Substitutions in a nanobody against a polyketide cyclase

The target was a polyketide cyclase from Flavobacteriaceae: MKTLAKIALFFLPLIGLAQNPDKTFEVSILLETSPENAWNAITDFSNFNTWDTNVVAVKCPEDVRNNQICQMISNTGDIIEVELVERIENQSYTIRYKLSSGNFYVKRSLDNKDQLRFTETAWFTGISKKTFEKYKGDNYASLMKNRIQSFKSYLEKDFGK

The starting nanobody, numbered sequentially along its chain, was: QVQLQESGGGLVQAGDSLRLSCTTSGSTFSIYAVGWFRQAPGEEREFGASIFNDDLTFYADSVKGRFTISRDNAKNTVYLQMNSLKAEDTAVYYCAAIDKRSTDAFRRKKYWGQGTQVTVSS

In silico complex, binder last:
Amino acid sequence: MKTLAKIALFFLPLIGLAQNPDKTFEVSILLETSPENAWNAITDFSNFNTWDTNVVAVKCPEDVRNNQICQMISNTGDIIEVELVERIENQSYTIRYKLSSGNFYVKRSLDNKDQLRFTETAWFTGISKKTFEKYKGDNYASLMKNRIQSFKSYLEKDFGK
Amino acid sequence: QVQLQESGGGLVQAGDSLRLSCTTSGSTFSIYAVGWFRQAPGEEREFGASIFNDDLTFYADSVKGRFTISRDNAKNTVYLQMNSLKAEDTAVYYCAAIDKRSTDAFRRKKYWGQGTQVTVSS
Repeated sequence: MKTLAKIALFFLPLIGLAQNPDKTFEVSILLETSPENAWNAITDFSNFNTWDTNVVAVKCPEDVRNNQICQMISNTGDIIEVELVERIENQSYTIRYKLSSGNFYVKRSLDNKDQLRFTETAWFTGISKKTFEKYKGDNYASLMKNRIQSFKSYLEKDFGK
Repeated sequence: QVQLQESGGGLVQAGDSLRLSCTTSGSTFSIYAVGWFRQAPGEEREFGASIFNDDLTFYADSVKGRFTISRDNAKNTVYLQMNSLKAEDTAVYYCAAIDKRSTDAFRRKKYWGQGTQVTVSS
């Protein structure tokens, strides 16, 4: 049971994220705040515009839950429906952007094993990597890294006041 | 396929009110949302307000509390009521419509009006 239990724990997180590596992006950052503050900040959808420069506004139903849709307005004037497809309190949530031939997912997760780690994982299905790059550019991993650094800066400045 | 026509712009004094109209024509059943954007000289176009076909509304912080977006579906018209106007509100105002036949989050099709000038003098 010792070896099988450890393998099962590792497989559960990895199975949830088992996507084509060429179609998956992942970035992580250490946060210097409480797990509660971090969770409250990454689930405060109506205030995402304070740290994500691509967001003008987000509006969600009251008490947004699994399979409910928020509406996001981007900085280019796009109005985008975003579905909450999974939420595990104080651990993670996943949002889905519907595509005509596939999906784009973003998962945000917290892990407080030794230090508080925030991880953002994004992946797409049903389109080619070339099609993804046509719309999101060929440097999406760098854009994700910049986004989570902006979040860290926001969280540690504004929530630490 | 979708045409938008703004109207209601003009020259006003600071503190005045003005109502802009955006009338849509053509394949209007395909419209998912209508938004108002503005562009001052030498600046990038910025979001002001939007209304969805389910009447949800959103506002930029710079206009929240002063501007109100509304819709009259019978007239295919979206209104922007602008109150307590300031010199900083001087811009060309554009309406834009989002085509709901595009269900792809990466490539939403938008239609733009030609714009209407709003000038607020002190």

All structures, and all judgments of stronger, weaker or unchanged binding, were computed rather than measured.

The first variant changed Leu56 to Asp in CDR2 of the binder, which had no reliable starting pose from which to read contacts. The predicted hold on the target became tighter, and the substitution was kept. Asp56 formed a salt bridge with target Lys59, suggesting that a complementary charge helped anchor the loop.

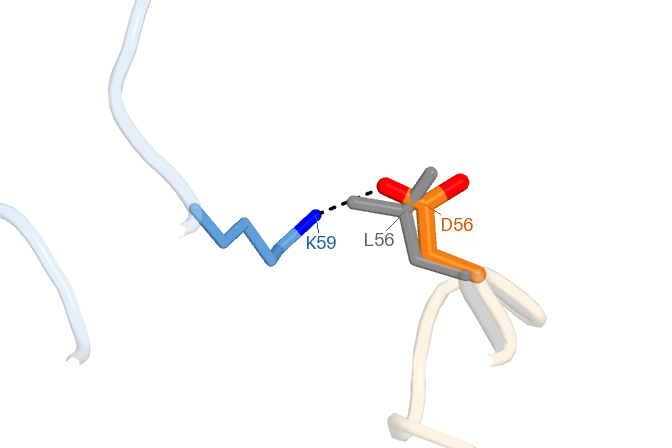
Leu56 to Asp beside target Lys59, with the old binder laid onto the new pose, the old side chain gray, the new one orange and the target blue. The close-ups each come from a single predicted structure, whose polar contacts are dashed; only those that persist from model to model count as bonds in the text.

The next variant combined Tyr59 to Leu in CDR2 with Phe106 to Pro in CDR3. Tyr59 had grazed target Val56, while Phe106 lay against target Leu99, Phe104, Phe132, Tyr135 and Lys136. In the model, the pair left the binder far worse at binding, with no dependable pose. Losing the well-packed phenyl ring was a plausible cause, but neither substitution was tested alone.

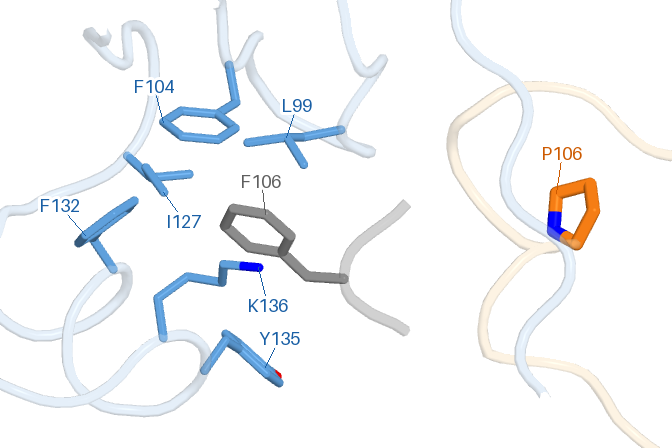
Phe106 to Pro, laid onto the earlier pose, among target Leu99, Phe104, Phe132, Tyr135 and Lys136.

Phe58 to Trp enlarged a CDR2 ring that rested on target Ala57, Lys59 and Ile73. The predicted outcome was a loss of binding. The variant could not be placed with confidence, perhaps because the indole was too bulky for that surface.

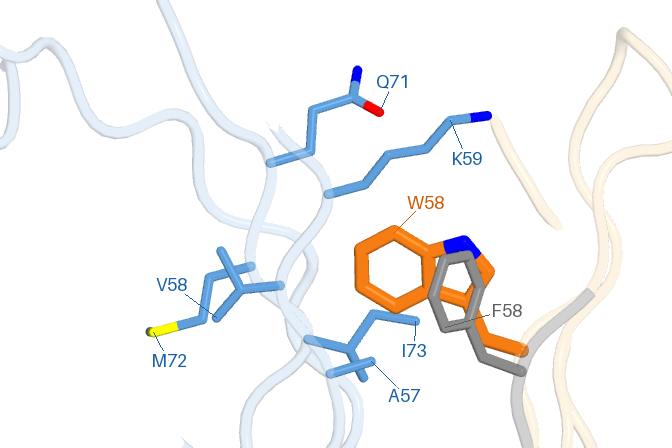
Phe58 to Trp near target Ala57, Lys59 and Ile73.

Asp104 to Leu altered a CDR3 residue that touched target Leu99 and Ser100 and hydrogen-bonded to the serine's side chain and backbone. The computed grip was greatly loosened. No reliable pose emerged, possibly because leucine's side chain could not replace those polar bonds.

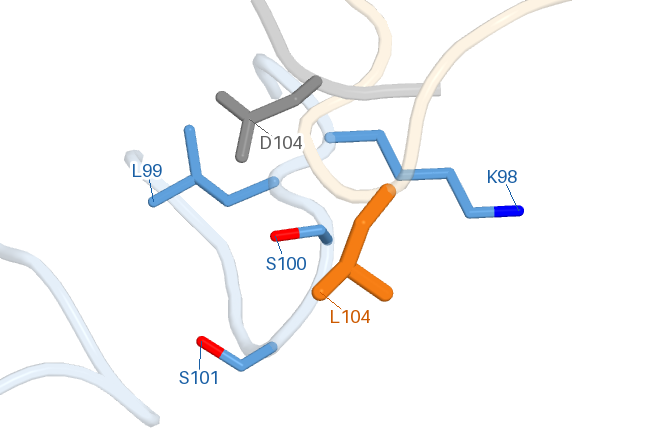
Asp104 to Leu, laid onto the earlier pose, beside target Leu99 and Ser100.

Asp54 to Val in CDR2 came together with Ala105 to Met in CDR3. Asp54 had formed a salt bridge with target Lys59, while Ala105 touched target Tyr97 and shared a backbone hydrogen bond with target Lys98. The predicted hold was looser, and the pose uncertain. Lost charge, added bulk or both could have been responsible.

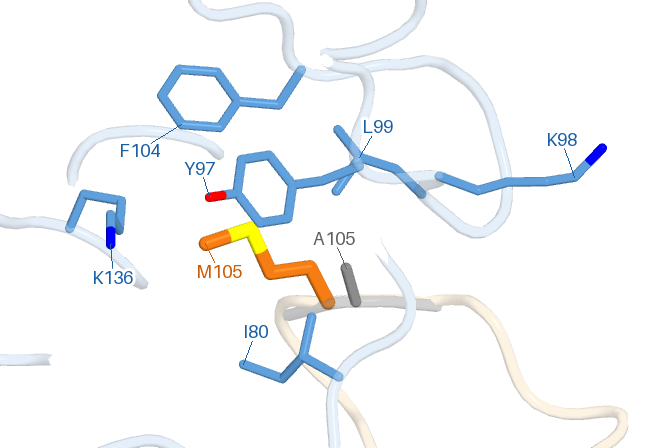
Ala105 to Met near target Ile80, Tyr97, Lys98 and Leu99.

Asp54 to Thr changed only that partner of target Lys59. The modelled binder appeared worse at binding and had no settled pose. Since threonine is polar but neutral, the charge itself probably mattered, even with binder Asp56 nearby.

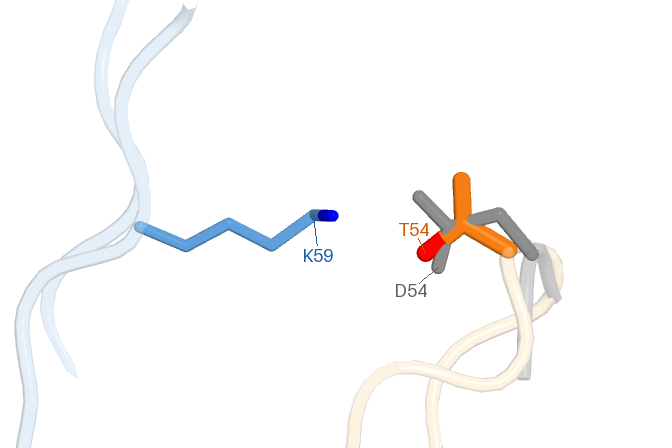
Asp54 to Thr, laid onto the earlier pose, beside target Lys59.

Ala105 to Ser added a hydroxyl to the binder residue lying against target Tyr97 and Lys98. The predicted outcome was a large improvement, and this variant became the running best. Ser105 kept the alanine's contacts and was hydrogen-bonded to the backbones of target Glu81 and Lys98 through both its main chain and its hydroxyl. This small polar residue seemed to fasten CDR3 to both target strands. Binder Phe106 gained contact with target Ile80 and Tyr97, and binder Asp104 traded its hydrogen bonds with target Ser100 for bonding to Tyr135. Binder Phe52 lost touch with target Gln71.

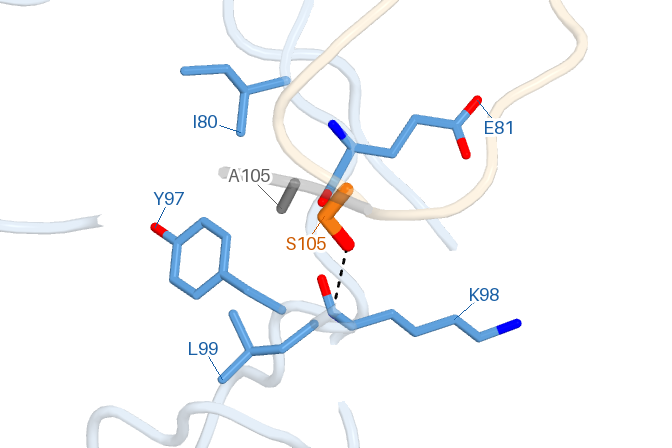
Ala105 to Ser beside target Glu81, Tyr97 and Lys98.

Ser105 to Arg put a long, charged side chain where the serine had bonded to target Glu81 and Lys98. The computed grip was much weakened, and no trustworthy pose remained. Arginine lacked the hydroxyl and was probably too large to sit so near the target backbone.

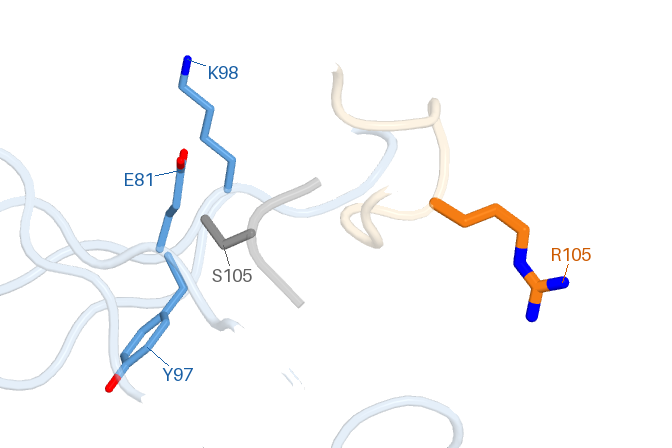
Ser105 to Arg, laid onto the earlier pose, beside target Glu81, Tyr97 and Lys98.

Asp104 to Asn neutralized a binder residue that now touched target Leu99 and hydrogen-bonded to target Tyr135. The predicted hold was far looser. Asn104 still bonded to the tyrosine but left the leucine, and binder Ser105 lost its main-chain bond to target Glu81. New contacts from binder Phe106 and Arg108 did not compensate. The carboxylate may have helped position the neighboring stretch of loop.

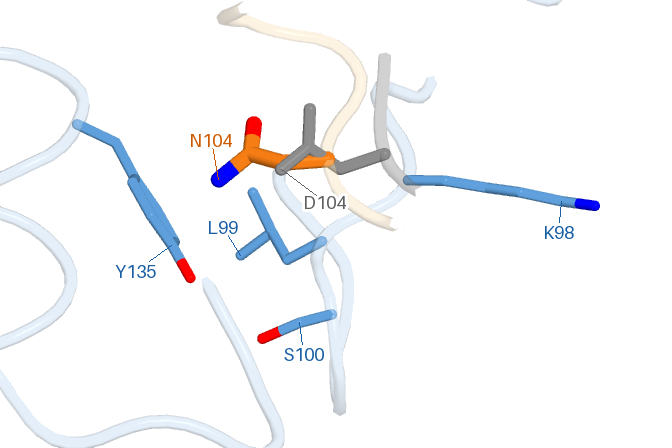
Asp104 to Asn near target Leu99 and Tyr135.

Ile98 to Val shortened a CDR3 side chain resting on target Ile79. In the model, the binder bound less well. Valine still reached that residue, and binder Arg107 gained contact with target Tyr135, so the contacts did not explain the loss.

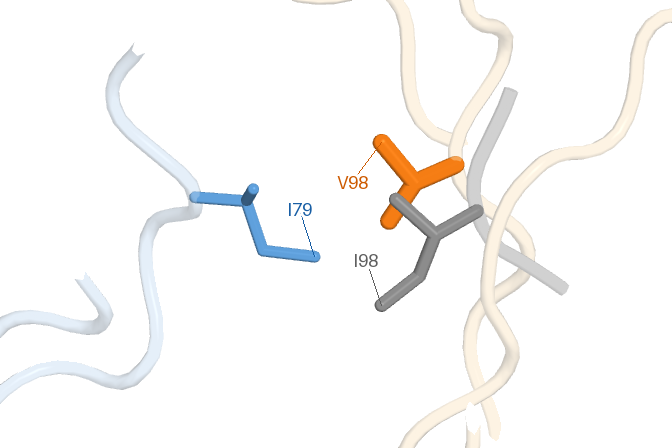
Ile98 to Val beside target Ile79.

Arg108 to Lys replaced a CDR3 residue that leaned on target Ile79 and formed a salt bridge with target Glu81. The predicted outcome was essentially no change, and the running best retained arginine. Lysine kept the salt bridge without touching the isoleucine, suggesting that positive charge was the main requirement.

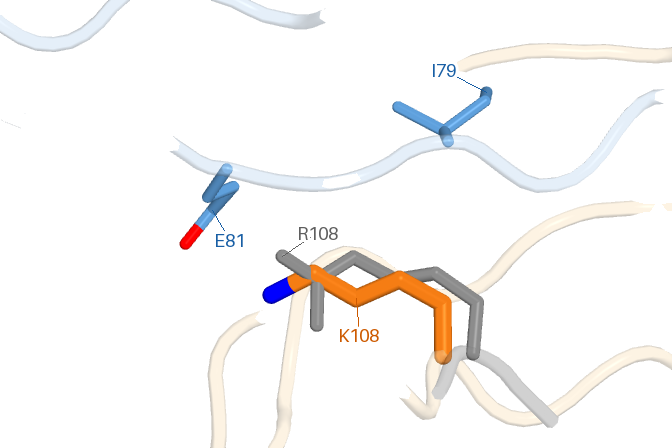
Arg108 to Lys beside target Ile79 and Glu81.

Ser105 to Phe introduced an aromatic ring at the binder position bonded to target Glu81 and Lys98. The modelled grip was greatly loosened, with no confident placement. As with arginine, excess size and the missing hydroxyl were likely causes.

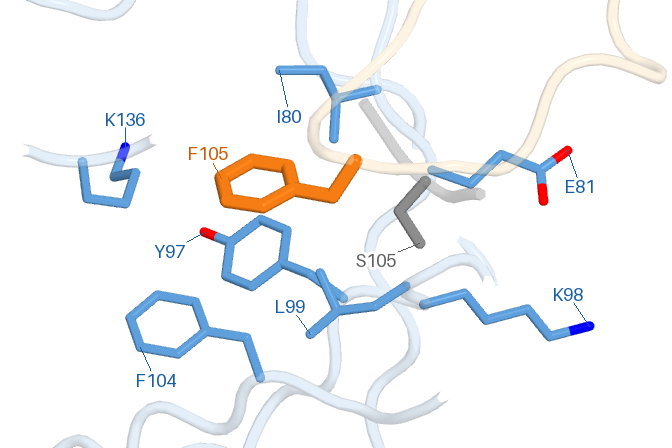
Ser105 to Phe near target Glu81, Tyr97, Lys98 and Leu99.

Tyr32 to Leu changed a CDR1 residue lying against target Ile79. The predicted hold was tighter, and leucine joined the running best. Leu32 kept that contact, while binder Ser105 gained packing against target Glu81 and binder Arg108 hydrogen-bonded to the backbone of target Ile79. The smaller hydrophobic side chain may have let CDR3 settle closer.

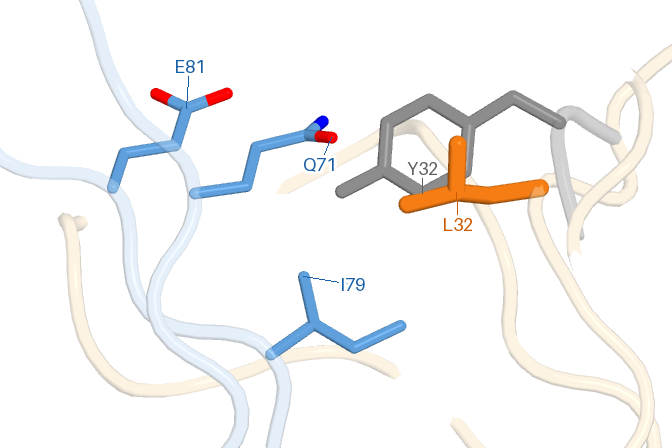
Tyr32 to Leu near target Gln71, Ile79 and Glu81.

Ser105 to Phe was then tried with Leu32 present, the serine having nestled against target Glu81, Tyr97 and Lys98. The modelled binder was far worse at binding. This time a pose emerged, with Phe105 against target Leu99, Ile127, Phe132, Tyr135 and Lys136, and the serine's hydrogen bonds gone. Binder Asp104 lost target Leu99, and binder Phe106 lost target Tyr135. The new ring apparently competed with its neighbors for the same patch.

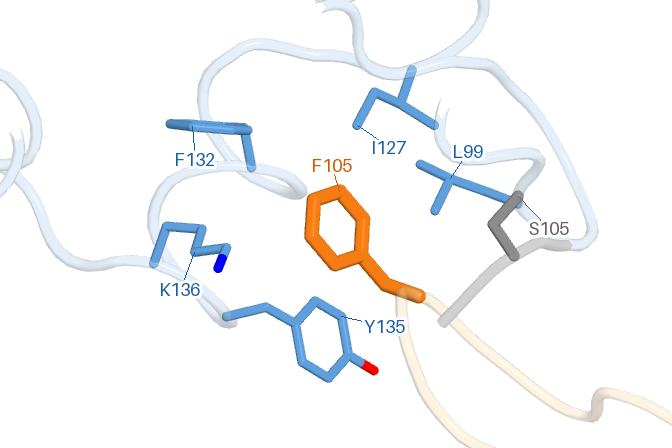
Ser105 to Phe, with the old binder laid onto the new pose, among target Leu99, Ile127, Phe132, Tyr135 and Lys136.

Asp104 to Arg reversed the binder's charge beside target Leu99 and Tyr135. The predicted outcome was a large loss. Arg104 only brushed target Ser100, and binder Ser105 lost its contacts with target Glu81. Gains elsewhere, including a salt bridge from binder Arg107 to target Asp78, did not offset this. Together with the leucine and asparagine variants, this suggested that aspartate supported the loop's fit.

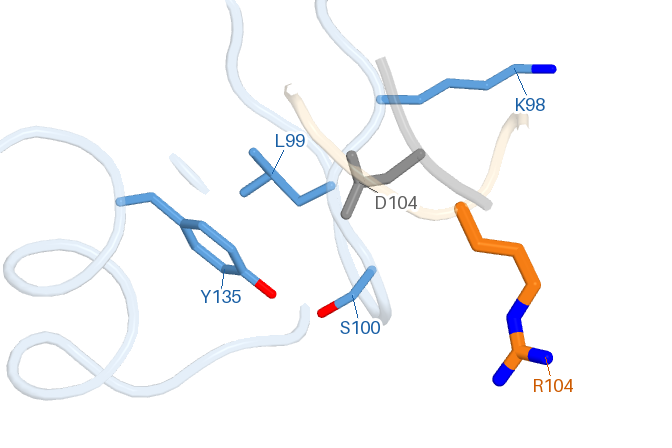
Asp104 to Arg near target Leu99, Ser100 and Tyr135.

Phe58 to Tyr was paired with Thr103 to Ile. Phe58 had rested on target Ala57, Lys59 and Ile73, while Thr103 in CDR3 made no lasting target contact. The computed grip was tightened, and both substitutions were kept. Tyr58 touched the same residues, and Ile103 likewise found no steady partner. Binder Ser102 gained a hydrogen bond to target Glu81, while binder framework residue Phe47 lost target Val56 and Ile73. The new bond may have helped, but neither substitution could be credited alone.

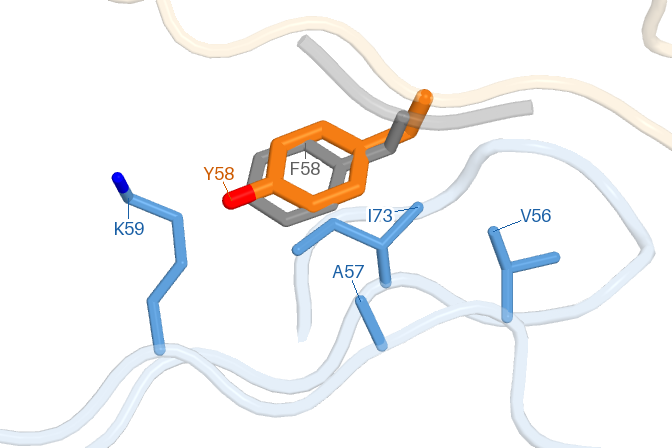
Phe58 to Tyr beside target Ala57, Lys59 and Ile73.

The best design overall carried Tyr32 to Leu, Leu56 to Asp, Phe58 to Tyr, Thr103 to Ile and Ala105 to Ser. It had a confidently modelled interface and was predicted to bind far better than the starting nanobody.

Its sequence was: QVQLQESGGGLVQAGDSLRLSCTTSGSTFSILAVGWFRQAPGEEREFGASIFNDDDTYYADSVKGRFTISRDNAKNTVYLQMNSLKAEDTAVYYCAAIDKRSIDSFRRKKYWGQGTQVTVSS

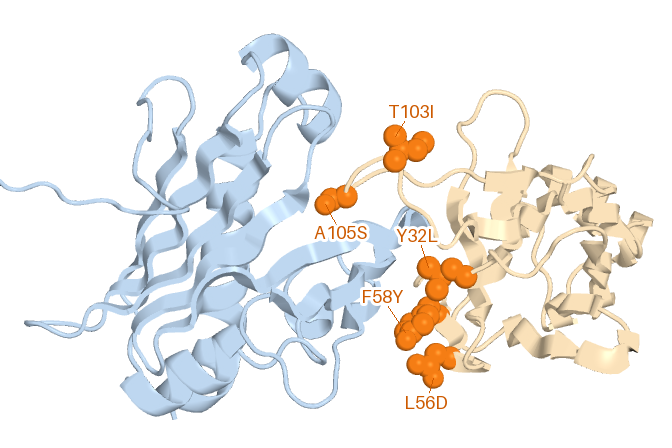
The whole final complex, with the target pale blue, the binder pale orange and side chains that differ from the start as orange spheres.

Against this target, the predictions favored a CDR3 with aspartate at 104 beside target Tyr135 and a small, hydrogen-bonding serine at 105 against the backbones of target Glu81 and Lys98. Binder Phe106 occupied the hydrophobic patch around target Leu99, although its role was never isolated. They also favored complementary charges, with aspartates at binder 54 and 56 facing target Lys59, and arginine or lysine at binder 108 facing target Glu81. Target Ile79 was best served by binder Leu32 and Ile98, and the surface around target Ile73 by phenylalanine or tyrosine at binder 58. The binder changes they disfavored were replacing Asp104, adding bulk at 105, removing the charge at 54, shortening Ile98 and placing tryptophan at 58.